The target is an ADF-H domain-containing protein: MANAASGMAVHDDCKLRFLELKTKRTHRFIVFKIEEQQKQVIVEKLGEPAQGYEDFTASLPADECRYAVYDFEYLTEGNVPKSRIFFIAWSPDTSRVRSKMIYASSKDRFKRELDGIQVELQATDPTEMGLDVFKSRAN

The starting binder is a nanobody: DVQLVESGGGVVQPGGSLRLSCVASGYSIRFLIMGWYRQAPGKEREKVAHILRGGTLIYADSAKGRFTISRDESKNTVYLQMNSLRPEDTAAYYCRAVSLAREREYWGQGTLVTVSS

The predicted pose of the binder on its target:
Amino acid sequence: MANAASGMAVHDDCKLRFLELKTKRTHRFIVFKIEEQQKQVIVEKLGEPAQGYEDFTASLPADECRYAVYDFEYLTEGNVPKSRIFFIAWSPDTSRVRSKMIYASSKDRFKRELDGIQVELQATDPTEMGLDVFKSRAN
Amino acid sequence: DVQLVESGGGVVQPGGSLRLSCVASGYSIRFLIMGWYRQAPGKEREKVAHILRGGTLIYADSAKGRFTISRDESKNTVYLQMNSLRPEDTAAYYCRAVSLAREREYWGQGTLVTVSS
């Protein structure tokens, strides 16, 4: 376990699964959870390559914080398929204040472990993760 | 390697319907971005429709409301249902597959659609 000075470690699976998503495209998304008791970030869920936006948004709990990465796929105006790797900080308004604070304070360190994030979204409700938001930020 | 075989083309009267099929082999379409393109004589190849790996559908303006792209992963097949056909839909129709992971694209041999008036 990598033990950081700030107290929130990153489980080795987080980097491993992210590298698989980035280089082999074997996961469409990854949902990460902070395990407060063990003071670490872990992989909670993996998205199958054929899953998409609806599957991703359904994977996030309505009232709990999470981090996630999502490999958003789109077609350019010239009909070139591309993708952008999004980092999502999901902090719904209905989640516990302590959880929001822990996720907010741990975010930048955790992101540094995930080399290759292209776009970051902070979302507190589903409208901040609408398909139109992904489309506009991918450009 | 990935091979794409189109079928379902033919001659149809204006207002008619056709369903095109594209069977992929050598790789699962669950990892592919699939699409249909067409080329009329003397014109450049143009997009008709795409289906992204996650199921997002993209249509050219000329196809919206008349054509439907779909896929069946269990048969490794992508379809183009074409309704309300017009003479300007006359073209060779090609299946396209793109693998972002392999950084490659694949094309079928085409199937001819003729809408005669």

Residues are numbered sequentially along each chain, not by an antibody scheme. The site on the target includes strand residues E73, Y74, L75, N79, P81 and K82, the loop from P49 to G52, and helical residues such as Y53, E54 and L131. At the start, the binder's CDR1 meets target E48 and P49, while all three CDRs and framework residue K47 engage the strands.

All structures and binding effects described here come from computation, and none has been measured. Each candidate is made from the best design so far, the incumbent, and compared with it.

## Candidate 1: R30→T

The prediction for R30→T is that binding stays about level. In CDR1, arginine forms a salt bridge with target E48, whereas threonine only grazes target P49 and A50. The bridge therefore seems dispensable, but the starting design remains the incumbent.

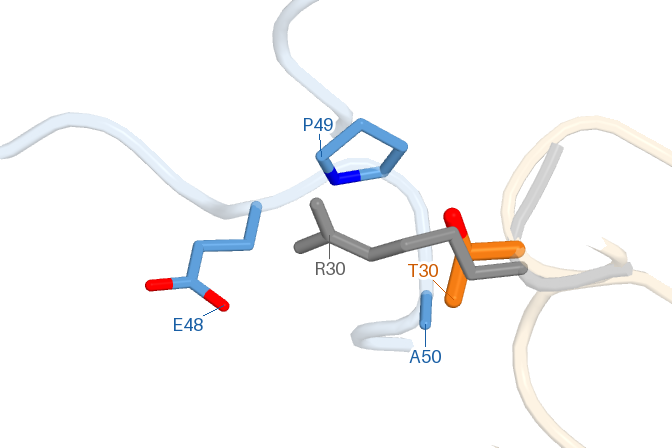
R30→T beside target E48, P49 and A50, with the old side chain gray, the new one orange and target residues blue. Dashes in these pictures mark polar contacts in a single prediction; the discussion ignores those that don't recur across predictions.

## Candidate 2: Y59→K

Should Y59→K be adopted, the target is expected to be held more weakly. This CDR2 tyrosine has no steady target contact, yet with lysine the binder cannot be placed reliably. The contacts do not explain the loss.

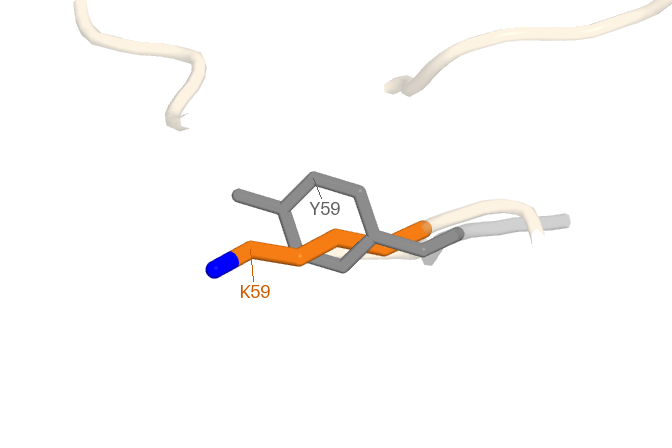
Y59→K, with no target residue close enough to draw.

## Candidate 3: R53→L and L100→Y

For R53→L with L100→Y, predicted affinity goes down. R53 in CDR2 forms salt bridges with target D71 and E73, and L100 in CDR3 rests against target R25, E73, P81 and K82. The candidate has no dependable pose. Tyrosine may be too bulky, but either change could be responsible.

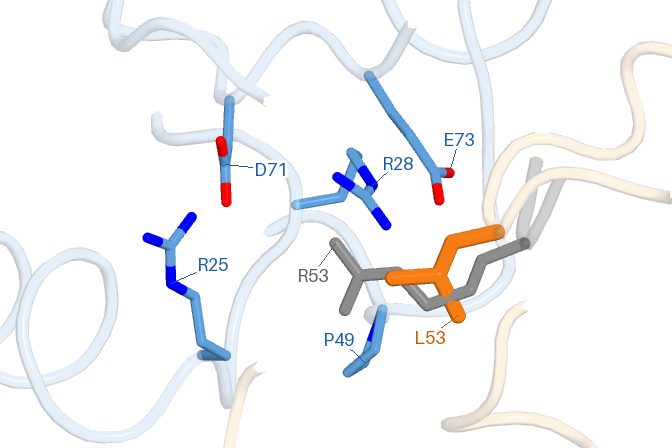
R53→L among target R25, R28, D71 and E73.

## Candidate 4: F31→L and R53→V

Together, F31→L and R53→V are expected to improve binding. In CDR1, leucine keeps phenylalanine's contact with target P49 and adds A50. Valine gives up arginine's salt bridges and backbone hydrogen bond to lie against target A50, which binder R30 now meets too.

The change also removes a positive charge close to target R25 and R28, and that relief may outweigh the lost bonds. This candidate cannot divide the credit, and both changes enter the new incumbent.

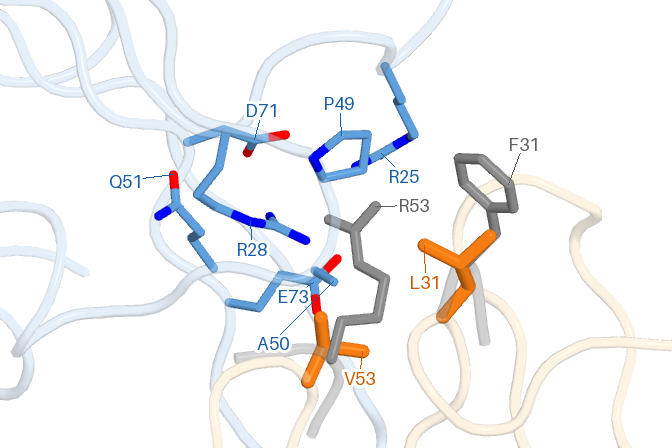
F31→L and R53→V near target R25, R28, P49, A50 and E73.

## Candidate 5: I33→T and R96→T

Modelled with the target, the variant carrying I33→T and R96→T appears to be a far weaker binder. I33 in CDR1 only brushes target E73 and P81, while R96 in CDR3 hydrogen-bonds to the backbone of target N79. No reliable pose survives. Threonine is probably too short to make that bond, though either change may matter.

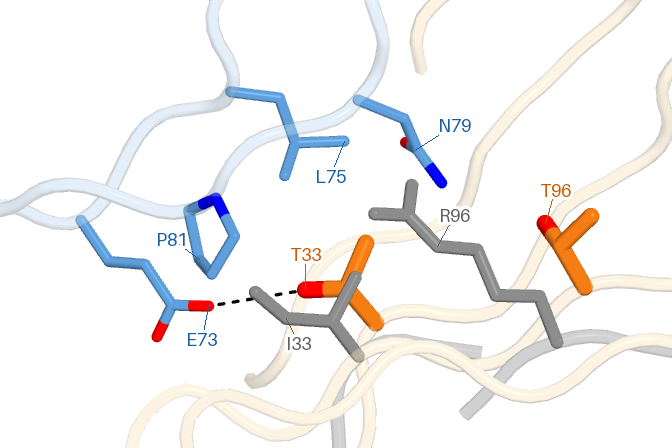
I33→T and R96→T with target E73, L75, N79 and P81.

## Candidate 6: L100→I

If L100→I is made, binding is predicted to be far better. Both isomers touch target E73, P81 and K82, so the differences lie elsewhere: binder I33 gains target L75 and framework Y37 gains target N79, although binder K47 loses its hydrogen bond to N79. Branching closer to the backbone may seat CDR3 in a way that helps its neighbours. The change is carried forward.

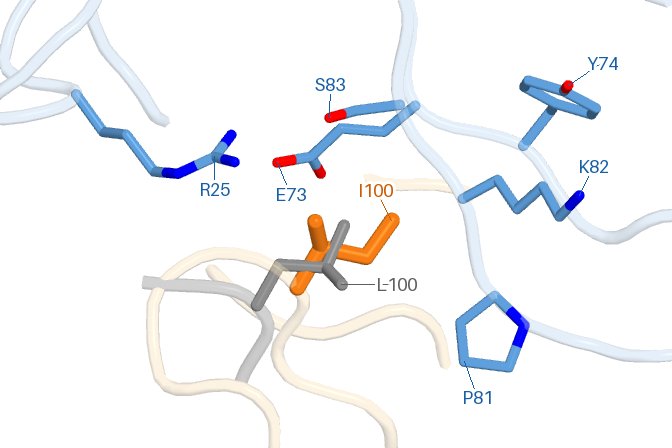
L100→I against target E73, P81 and K82.

## Candidate 7: I58→P

The prediction for I58→P is that binding rises sharply. In CDR2, isoleucine grazes target K135, and proline only grazes L131 and K135. Elsewhere, however, binder I33 gains target Y74, binder T56 gains target E54, and binder K47 recovers its hydrogen bond. Proline restricts the backbone and may hold CDR2 in a useful shape. This candidate becomes the incumbent.

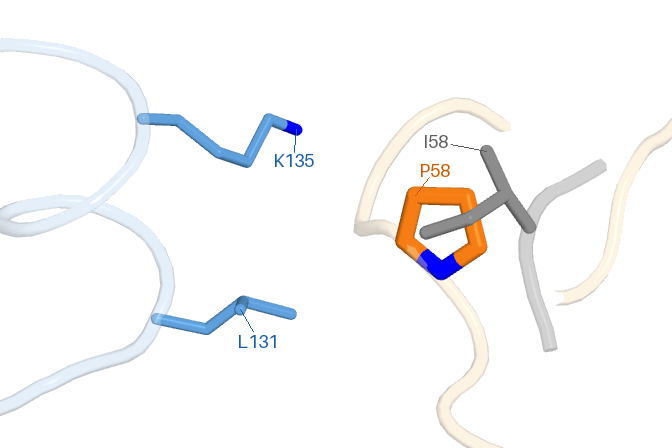
I58→P near target L131 and K135.

## Candidate 8: I33→V and P58→I

Should I33→V and P58→I be adopted, the target is expected to be held far more weakly. The pose shifts: binder residue 33 leaves target Y74 and L75 for P81, and the restored I58 takes up L75. Binder L31 and V53 lose target A50, and T56 loses its hydrogen bond to target E54. New CDR2 contacts with the strands apparently fail to compensate.

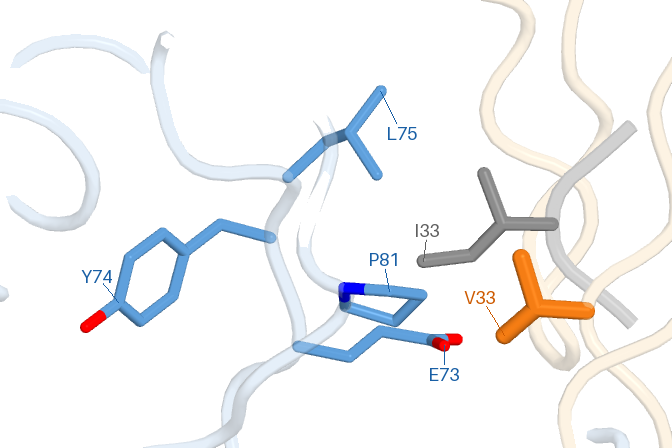
I33→V with target E73, Y74, L75 and P81.

## Candidate 9: R30→F and R96→W

For R30→F with R96→W, predicted affinity drops steeply. Binder R30 had touched target A50, and R96 had bonded to the backbone of target N79. Neither aromatic replacement finds a steady contact, and the pose moves. Losing the N79 bond is a plausible cause, but it is not tested alone.

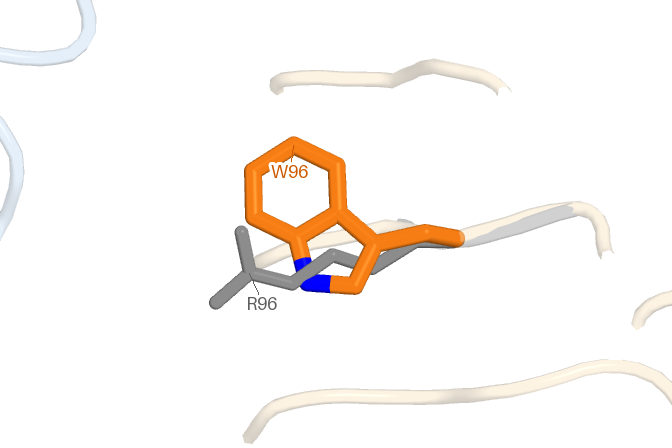
R96→W, with the old binder laid onto the new pose and no target residue close enough to draw.

## Candidate 10: G54→S and P58→D

Together, G54→S and P58→D are expected to weaken binding greatly. In CDR2, serine, like glycine, only skims the target around Q51 and G52, while residue 58 trades faint contacts with target L131 and K135 for faint ones with L75 and N79. Binder T56 again loses its hydrogen bond, and I33 loses target Y74. Replacing both glycine and proline may reshape the loop.

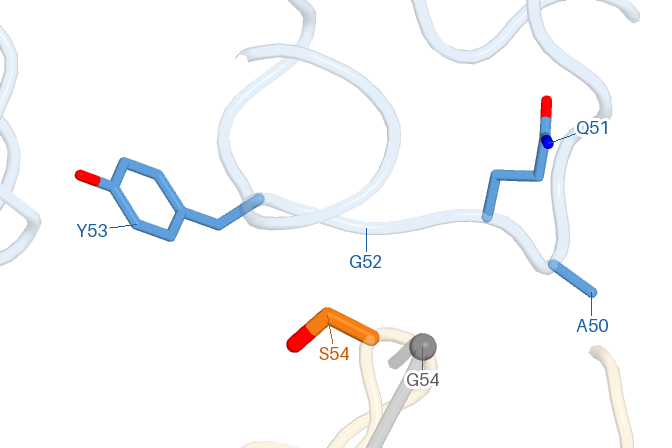
G54→S beside target A50, Q51, G52 and Y53.

## Candidate 11: G54→P

In the model, the G54→P variant appears to be a much weaker binder. Glycine lies lightly against target A50, Q51, G52 and E54, and proline leaves no trustworthy pose. This spot may need glycine's small size or its unusual backbone angles.

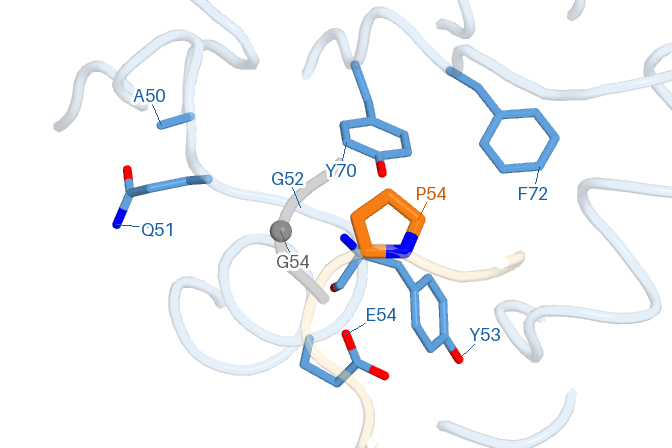
G54→P laid onto the incumbent's pose, near target A50 through E54, Y70 and F72.

## Candidate 12: Y59→W

If Y59→W is made, binding is predicted to be far poorer. In the incumbent, binder Y59 now leans on target D132. With tryptophan, no convincing complex emerges, perhaps because the larger ring does not fit. Since lysine also fared badly, tyrosine's particular shape may matter.

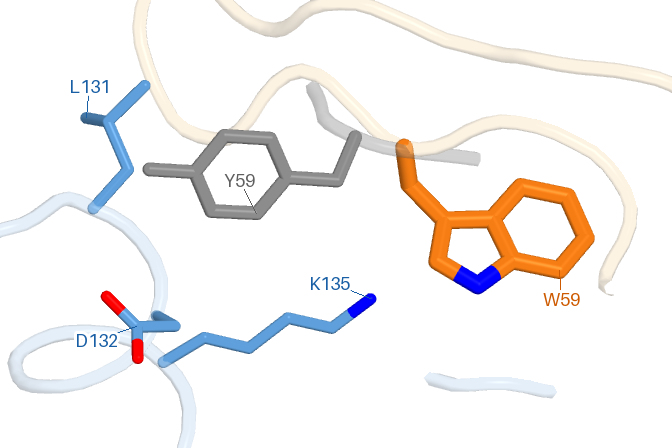
Y59→W near target L131, D132 and K135.

## Candidate 13: V53→R

The prediction for V53→R is that binding falls sharply. Arginine swaps valine's contact with target A50 for a salt bridge to E73 and a hydrogen bond to the P49 backbone, but it presses against the target's positive R28. Binder I33 also loses target Y74, and I100 loses target K82. This reversal isolates valine's advantage in the incumbent and suggests that a salt bridge can be a poor bargain beside a like charge.

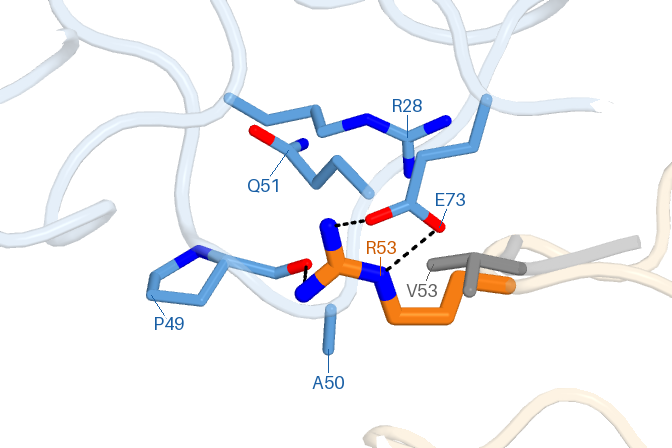
V53→R among target R28, P49, A50 and E73.

## Candidate 14: T56→W

Should T56→W be adopted, the target is expected to be held much less tightly. In CDR2, threonine nestles against target Y53, E54 and L131 and hydrogen-bonds to E54. Tryptophan reaches target Y53, Y70, F72, L131 and F134 but abandons E54. Broader hydrophobic contact apparently cannot replace that compact, polar fit.

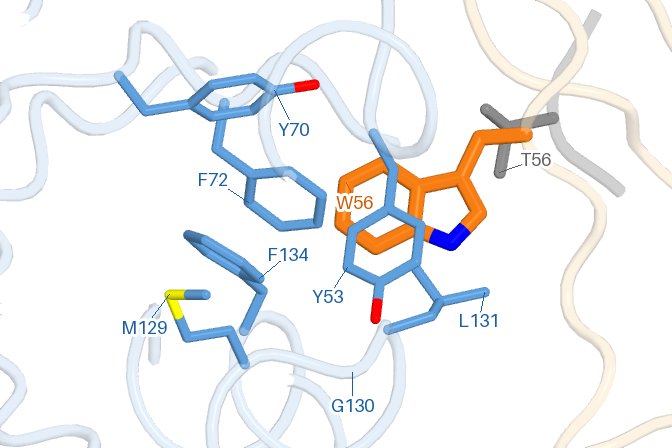
T56→W with target Y53, Y70, F72, L131 and F134.

## Candidate 15: G54→Y and R96→W

For G54→Y with R96→W, predicted affinity is far lower. Large rings replace both the glycine beside the target loop and the arginine bonded to target N79, and the binder's placement becomes uncertain. Crowding, the missing bond or both could be to blame.

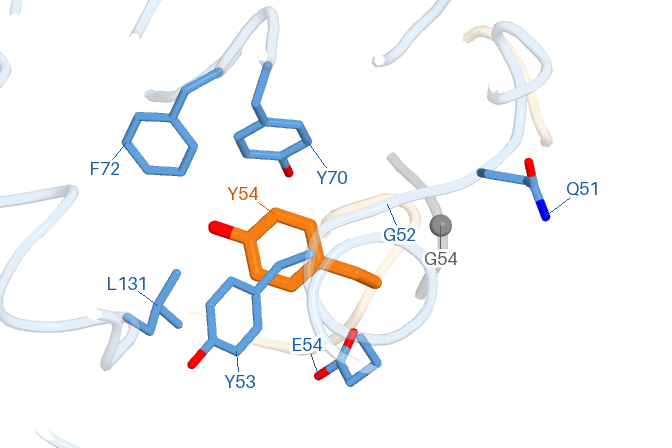
G54→Y laid onto the incumbent's pose, near target Q51 through E54, Y70, F72 and L131.

## Candidate 16: T56→L

T56→L is expected to weaken binding severely. Leucine keeps threonine's contacts with target Y53 and L131 but loses E54, having no hydroxyl to offer it. This again points to the value of the hydrogen bond.

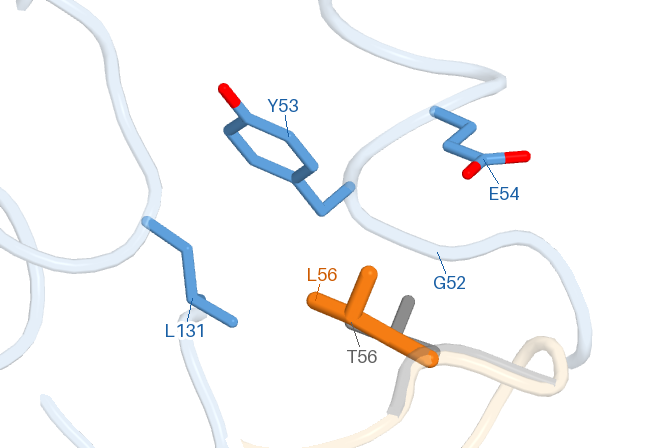
T56→L beside target G52, Y53, E54 and L131.

## Candidate 17: T56→S

Modelled in the complex, the T56→S variant looks like a far weaker binder. Serine retains a hydroxyl, yet it only brushes target Y53 and E54, losing both L131 and the hydrogen bond. Threonine's methyl group probably supplies packing and also helps aim the hydroxyl.

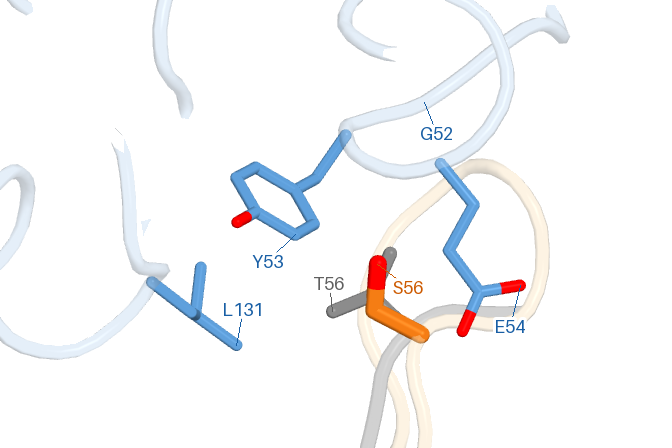
T56→S beside target G52, Y53, E54 and L131.

## Candidate 18: A101→V

If A101→V is made, binding is predicted to be much poorer. This CDR3 alanine makes only glancing contact with target R25 and E73, yet valine yields no reliable pose. Such light contacts do not explain so large a loss.

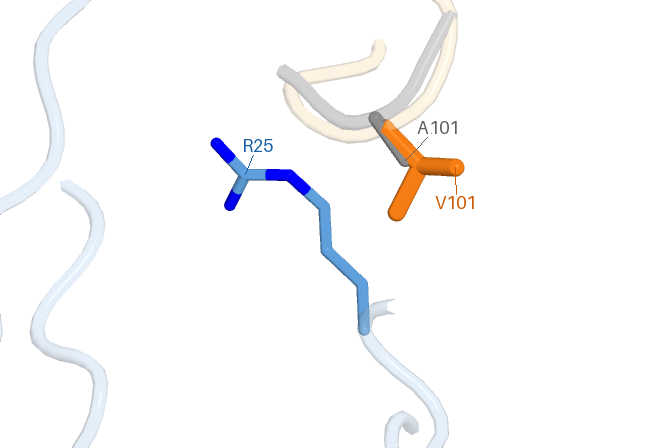
A101→V laid onto the incumbent's pose, near target R25.

## The resulting design

The best design overall is candidate 7, which carries F31→L, R53→V, I58→P and L100→I and is predicted to bind far better than the start.

Its sequence is: DVQLVESGGGVVQPGGSLRLSCVASGYSIRLLIMGWYRQAPGKEREKVAHILVGGTLPYADSAKGRFTISRDESKNTVYLQMNSLRPEDTAAYYCRAVSIAREREYWGQGTLVTVSS

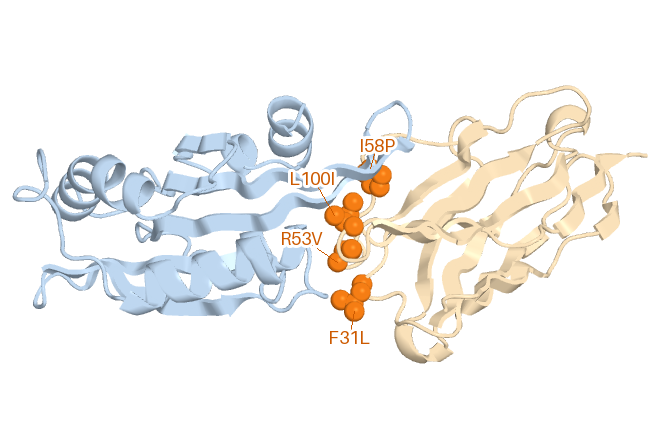
The final complex, with the target pale blue, the binder pale orange and side chains that differ from the start as orange spheres.

## What this target wants

The predictions favor modest aliphatic side chains on two patches. Binder L31 and V53 cover the target loop around A50, while I33, V98 and I100, helped by H50, cover the strands around target L75 and P81. Binder K47 and R96 supply long hydrogen-bond donors to target N79, with binder Y37 packed alongside.

In CDR2, they favor threonine at 56, which combines packing with a hydrogen bond to target E54, and tyrosine at 59 against target D132. Glycine at 54 and proline at 58 make little contact and probably serve by shaping the backbone.

They argue against arginine at binder position 53, beside target R28, and against added bulk at 54, 56, 59 and 101. Even serine is a poor substitute at 56. Replacing I33 or R96 also looks risky, although that evidence comes only from paired changes.